# Minibinder swaps against 1,4-dihydroxy-6-naphthoate synthase

The target was bacterial 1,4-dihydroxy-6-naphthoate synthase, or possibly one domain of it. Its site was a set of strands and adjoining loops, with aromatic side chains among many acidic ones.

Target sequence: MEDLYCKVFINTIQSIEELTEKISVCLHLEHDKFFSIEGDYFSVDVIKNKEFDEEKSKEFPDGFLYFPYFLDIDTSDYNKSSDYKKEIKKLLVFLWEEGYQVVASCDFENELPYKGGYNQRINY

Starting 86-residue minibinder: STLEEDLAFLQQFPPGRSLFRRLANFEGEPAIALEYMQAHGERFRAAVRAAGEEAPEMIERMERLLRERVGFSGEQLAEARRIVLQ

Backbone model:
């Protein structure tokens, strides 16, 4: 069974409330007071990264591990994997277009635009 | 087992990776943690289903985490159990 968990690191000085609202708008879904967004077959949790370190976040190539936020994205319906990956693709493109520095880490990175953003010009 | 070992065990079962890490971050805040479980009950139930034959041990480790780190009362533990088993 393919592992569909996706962790998306985001470098922004915006508050978690502002970031979550942007993601909610992109997905056309409401979020709750826990910064959780639930679709029909997937969920997105916006998390403050306890490993955040402003200076380490600037290091190449793995500084993204120290960004202020990450998203935990998963699904409970593996029959929807194609639609699930499509939603992740849309979210990543939306965030890059909005000017965010974003890197996705998951087993299907090669299917994502810019291979999820790792070491890619879109983020540097 | 330690609470760290309990948390590592709980995170093995999708979608438990995020769920149980979030619960552990409500240390000393049982009312808020229970509210989170109520709001996200279907995801907790999915994690229990993914555990299969290990579900009894998952529930035992979850209850220990909730009692010892989060501070659940016996009444709150009973509600948490009801949420995950429905």
């Amino acid at each position: 069974m393919e592992d569909l968990y996706c962790k998306v690191f985001i470098n922004t000085i915006q508050s978690i409330e502002e970031l979550t609202e942007k993601i909610s708008v992109c997905l056309h879904l409401e979020h709750d007071k826990f910064f959780s967004i639930e679709g029909d077959y997937f969920s997105v949790d916006v998390i403050k990264n306890k490993e955040f370190d402003e200076e380490k976040s600037k290091e190449f190539p793995d500084g993204f591990l120290y960004f202020p936020y990450f998203l935990d994205i998963d699904t409970s319906d593996y029959n929807k994997s194609s639609d699930y990956k499509k939603e992740i693709k849309k979210l990543l493109v939306f965030l890059w277009e909005e000017g965010y520095q974003v890197v996705a880490s998951c087993d299907f990175e090669n299917e994502l635009p810019y291979k999820g953003g790792y070491n890619q010009r879109i983020n540097y | 087992s330690t609470l760290e070992e309990d948390l590592a065990f709980l995170q093995q079962f999708p979608p438990g990776r995020s769920l149980f890490r979030r619960l552990a971050n409500f240390e000393g805040e049982p009312a808020i943690a229970l509210e989170y479980m109520q709001a996200h009950g279907e995801r907790f139930r999915a994690a229990v289903r993914a555990a299969g034959e290990e579900a009894p041990e998952m529930i035992e480790r979850m209850e220990r985490l909730l009692r010892e780190r989060v501070g659940f009362s016996g009444e709150q533990l009973a509600e948490a159990r009801r949420i995950v088993l429905q």

All structures were modeled, and every verdict on binding was a prediction drawn from those models, not a measurement. Each variant made one swap in the parent sequence, meaning the best design up to that point.

## Helix 3 and the surface outside the site

Y36V replaced binder Tyr36, which lay against target Phe34. As far as binding the target went, the swap was predicted to be detrimental. The variant had no reliable bound position, perhaps because valine is too short to cover Phe34 as an aromatic ring can.

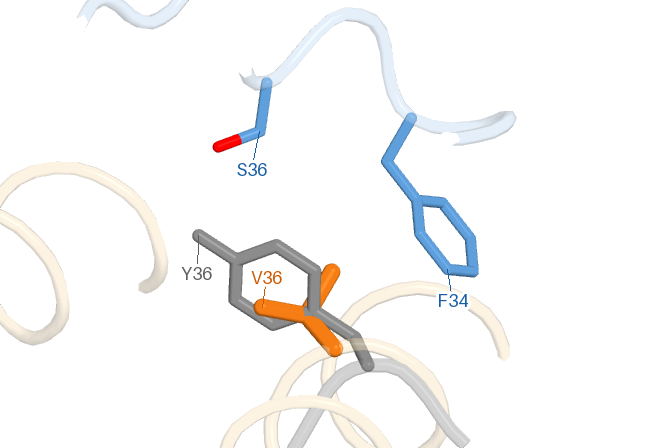
Y36V near target Phe34 and Ser36, with the old side chain in gray, the new one in orange and target residues in blue. Here and below, any dashes link polar atoms that lie close in one sampled model; the description keeps to bonds found in a majority of the models.

R43Q changed binder Arg43, which rested against target Glu38 and Ser43 and formed a salt bridge with target Asp45. In a word, the prediction was worse. No dependable complex emerged, which suggested that this acidic patch needed a positive charge that glutamine could not supply.

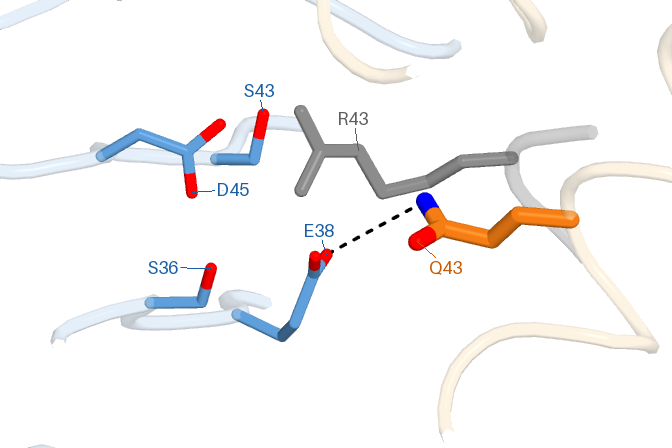
R43Q with target Ser36, Glu38, Ser43 and Asp45.

A78E altered binder Ala78 in helix 5, which had no lasting contact with the target. Placed in the parent sequence, it seemed inconsequential for predicted binding and was not kept. Glu78 also stayed clear of the target, which probably explained the indifference, although binder Glu35 stopped leaning on target Phe34.

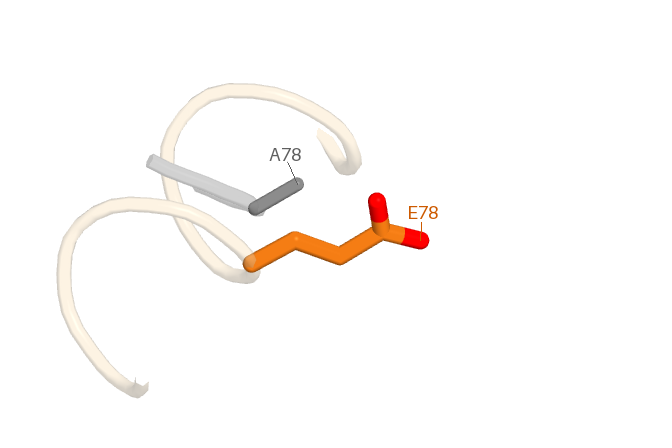
A78E, with no target residue close enough to draw.

R43K returned to binder Arg43, with its contacts to target Glu38, Ser43 and Asp45. Relative to the parent sequence, the swap was predicted to strongly favor complex formation, and this variant became the new parent. Lys43 formed its salt bridge with Glu38 instead of Asp45.

Helix 2 contacts shifted too. Binder Arg17 left target Tyr5 and paired with target Asp74, while binder Arg21 settled against Tyr5 and target Asp72, giving up its salt bridge to the latter. A shorter side chain that kept the positive charge may have let both helices seat better.

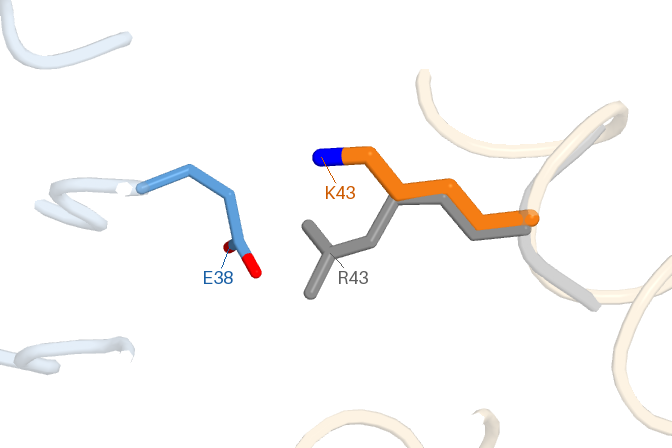
R43K beside target Glu38, with the old binder overlaid on the new pose.

## Helices 2 and 3 and the loop before them

R21W replaced binder Arg21 in helix 2, which lay against target Tyr5 and Asp72 and paired with target Asp74. For binding the target, it was predicted to be severely detrimental. The binder could not be placed with confidence, plausibly because a bulky, uncharged ring suited these aspartates much less than a flexible cation did.

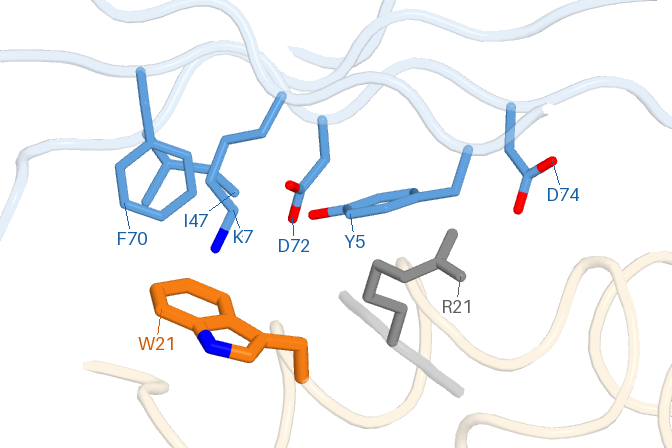
R21W among target Tyr5, Lys7, Ile47, Phe70, Asp72 and Asp74.

N25H changed binder Asn25, farther along helix 2, which touched target Ile47 and hydrogen-bonded to target Asp72. The one-word summary of the prediction was neutral, and the parent stood. His25 preserved those interactions and also reached target Phe70, so it apparently did the same job, with little benefit from the added contact.

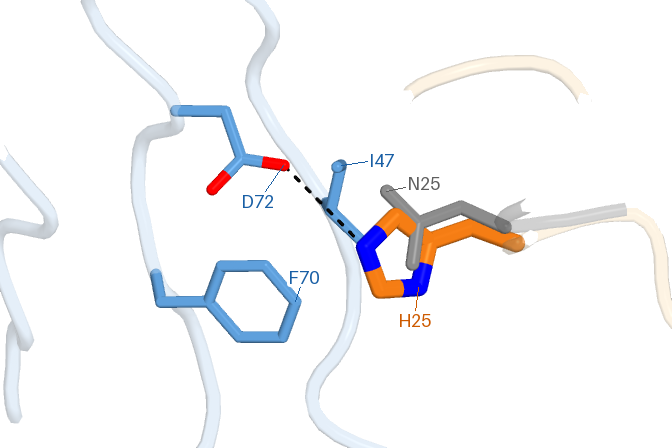
N25H with target Ile47, Phe70 and Asp72.

Y36K exchanged binder Tyr36, still resting on target Phe34, for lysine. In the parent sequence it appeared highly unfavorable to modeled binding. As with valine, no trustworthy bound arrangement was found. Together these results suggested that the position needed a ring against Phe34, and that positive charge was no substitute even on an acidic target.

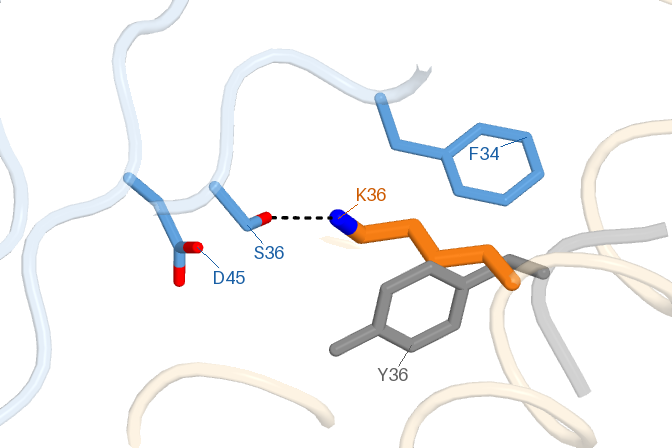
Y36K near target Phe34, Ser36 and Asp45.

P15N altered binder Pro15, in the loop before helix 2, which made no persistent target contact. Compared with the parent sequence, it was predicted to favor complex formation and was carried forward with R43K. Asn15 only grazed target Ser76, which hardly explained the gain. Releasing proline's backbone constraint may have helped the loop.

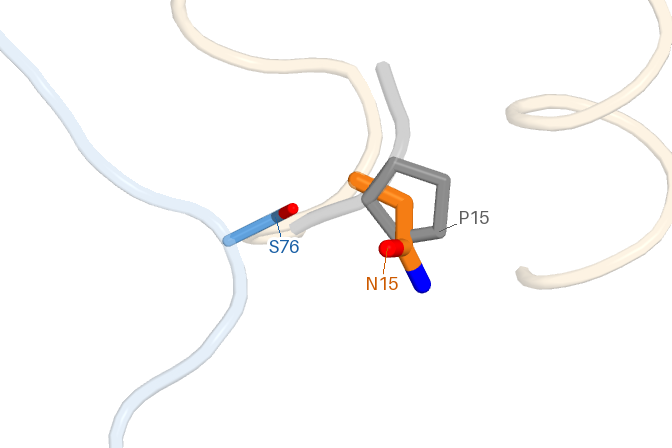
P15N beside target Ser76.

H40Y replaced binder His40 in helix 3, a hydrogen-bond partner of target Asp32. Where binding was concerned, the computed effect was sharply detrimental. Tyr40 kept that bond, and binder Arg22 gained one to the backbone of target Val46. However, binder Arg21 came away from target Asp72, while target Lys50 lost its bond to the backbone of binder Glu27 and sat near the like charge of binder Arg69. The longer side chain may have pushed the binder out of register.

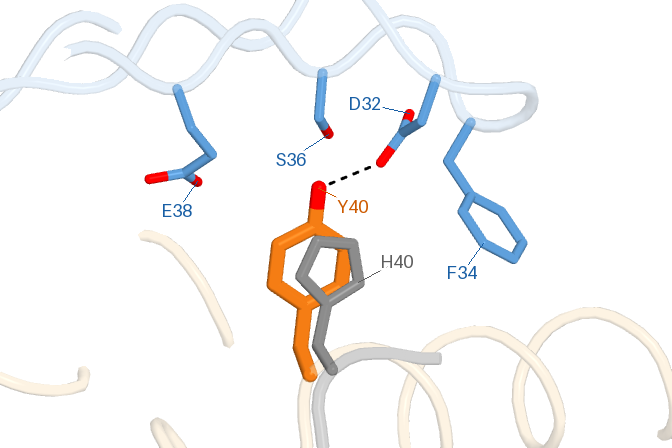
H40Y with target Asp32, Phe34, Ser36 and Glu38.

## Helix 1 and the patch around target Phe34

Q11R changed binder Gln11 in helix 1, which had no stable contact with the target. Put in a word, its predicted effect was neutral, and it was not retained. Arg11 found no partner either. Elsewhere, gains such as binder Pro14 meeting target Tyr78 apparently offset losses such as the salt bridge from binder Arg17 to target Asp74.

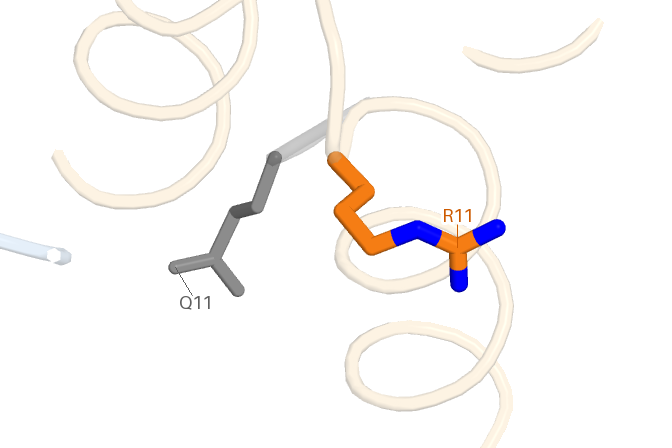
Q11R, with the old binder overlaid on the new pose and no target residue near enough to draw.

I32L replaced binder Ile32 in helix 3, which sat against target Phe34. Introduced into the parent sequence, it seemed unfavorable to predicted binding. Leu32 only brushed the ring. Since both side chains are hydrophobic and equal in size, the position of the branch probably mattered.

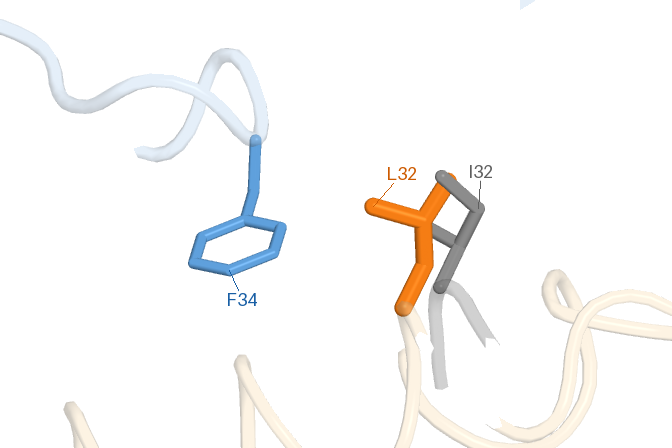
I32L beside target Phe34.

F26W enlarged binder Phe26 in helix 2, which lightly touched target Phe34 and Lys50. Relative to the parent sequence, it was predicted to strongly disfavor complex formation. Trp26 pressed more fully against Phe34, as did binder Arg22. However, binder Arg17 lost its bonds to target Asp74 and Tyr78 and replaced binder Arg21 on target Tyr5. Accommodating the larger ring likely disturbed the other end of the helix.

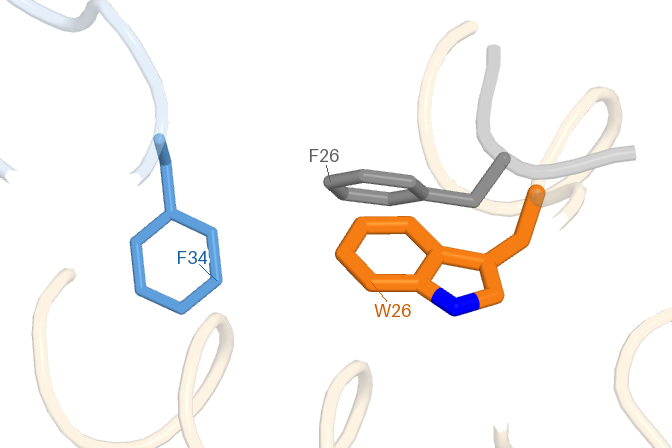
F26W beside target Phe34.

## Helix 2 along the target strands

S18P changed binder Ser18, in the first turn of helix 2, which skimmed target Ser43, Asp45 and Asp74. As far as predicted binding went, it was beneficial, and it joined R43K and P15N in the parent sequence. Pro18 rested against Asp74, though binder Arg17 lost its hydrogen bond to target Tyr78. Proline is often tolerated in a first helical turn, and here it may have stiffened the backbone while adding a compact contact surface.

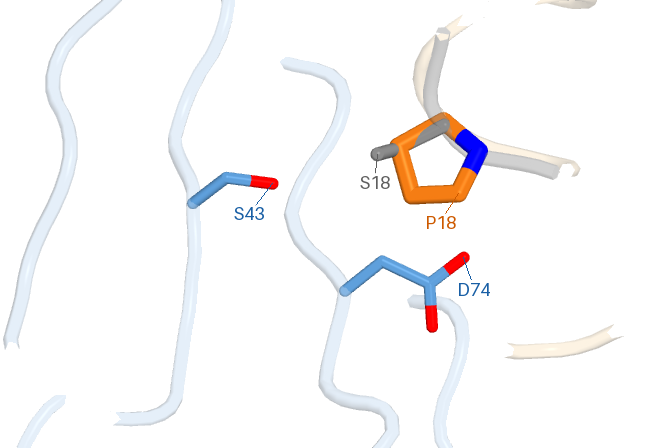
S18P with target Ser43 and Asp74.

N25H was tried again in this newer parent, where binder Asn25 lay against target Ile47. In a word, the prediction was again neutral, so asparagine stayed. His25 contacted target Ile47 and Phe70, and its backbone hydrogen-bonded to target Lys50. As before, the position seemed to accept either polar side chain, regardless of the extra contacts.

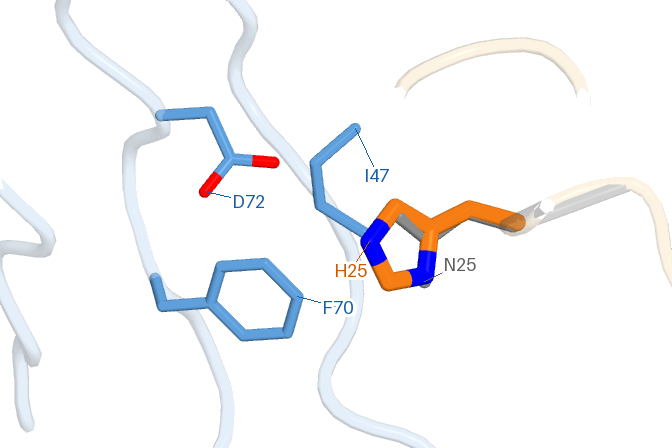
N25H near target Ile47, Phe70 and Asp72.

## Helix 4 and the edges of the binding face

P56E replaced binder Pro56 in helix 4, which did not consistently touch the target. In the parent sequence it appeared inconsequential for modeled binding and was left out. Glu56 likewise had no partner, presumably because it lay outside the interface. Binder Arg22 lost its hydrogen bond to the backbone of target Phe34 at no evident cost.

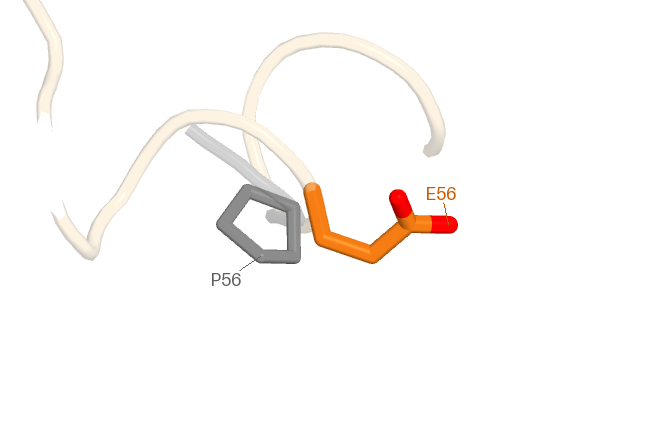
P56E, with no target residue within drawing range.

I32E put a carboxylate in place of binder Ile32, which leaned on target Phe34. Against the parent sequence, it was predicted to heavily disfavor complex formation. Glu32 made only glancing contact with the ring. Binder Arg22 and Phe26 closed in on Phe34, but binder Arg21, Arg22 and Asn25 lost their close fit with target Asp72, Asp45 and Ile47, respectively. Glutamate probably compounded the poor shape match seen with leucine by placing charge beside a nonpolar surface.

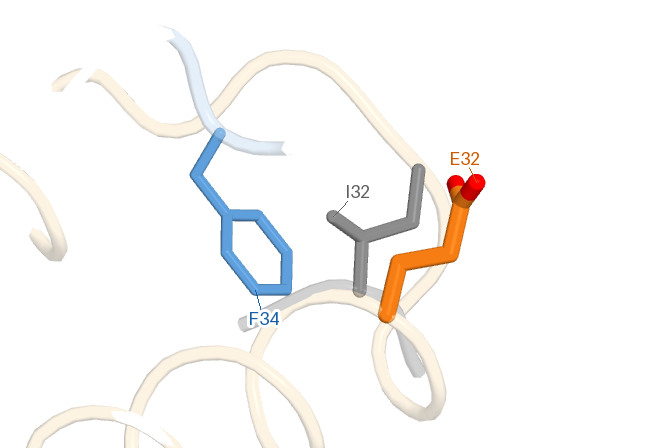
I32E next to target Phe34.

G16A added a methyl group to binder Gly16, at the start of helix 2, which had no sustained target contact. Summed up in a word, the prediction was better, and the swap was kept. Ala16 also stayed off the target, but binder Gln11 and Pro14 engaged target Tyr78, and binder Asn25 hydrogen-bonded to target Asp72, while binder Pro18 eased away from target Asp74. The benefit was probably indirect, since alanine favors a helical backbone more than glycine does.

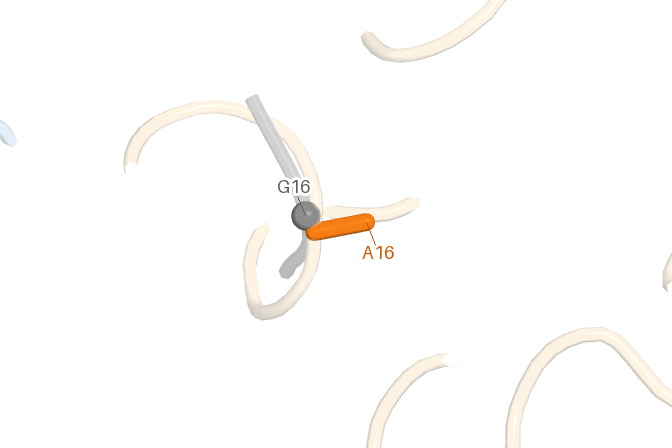
G16A, with no target residue near enough to show.

## The whole interface

The best design was P15N+G16A+S18P+R43K. It was predicted to bind far better than the starting design, and its interface was modeled with confidence.

Final sequence: STLEEDLAFLQQFPNARPLFRRLANFEGEPAIALEYMQAHGEKFRAAVRAAGEEAPEMIERMERLLRERVGFSGEQLAEARRIVLQ

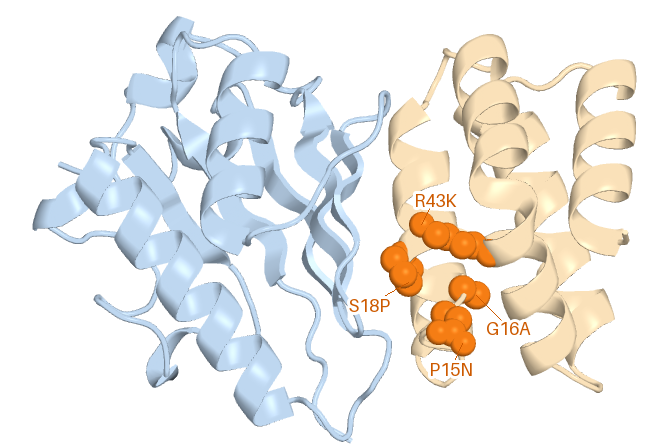
The final complex, with the target in pale blue, the binder in pale orange and the side chains of P15N+G16A+S18P+R43K as orange spheres.

The predictions favored positive side chains facing the target's acidic surface. Binder Arg17 paired with target Asp3 and Asp74, binder Arg21 lay on target Tyr5 and Asp72, and binder Arg22 spanned target Asp45, Ile47 and the Phe34 backbone. At binder position 43, lysine paired with target Glu38 was much preferred to arginine. Binder Glu29 and Glu35 supplied opposite charges for target Lys50 and Lys33. Of these binder positions, only 21 and 43 were tested by swaps.

Around target Phe34, the models favored a close nonpolar fit from binder Ile32 and the ring of Tyr36, with binder Ala39 alongside. They preferred histidine to tyrosine at binder position 40, opposite target Asp32, and accepted asparagine or histidine at 25. At the entry to helix 2, they favored binder Asn15, Ala16 and Pro18, probably in large part for backbone shape.

The changes they disfavored were removing the charge at binder position 21 or 43, removing the ring at 36, altering the branching or adding charge at 32, and enlarging the ring at 26 or 40. A fuller local contact did not ensure better predicted binding, especially when contacts were lost elsewhere along helix 2.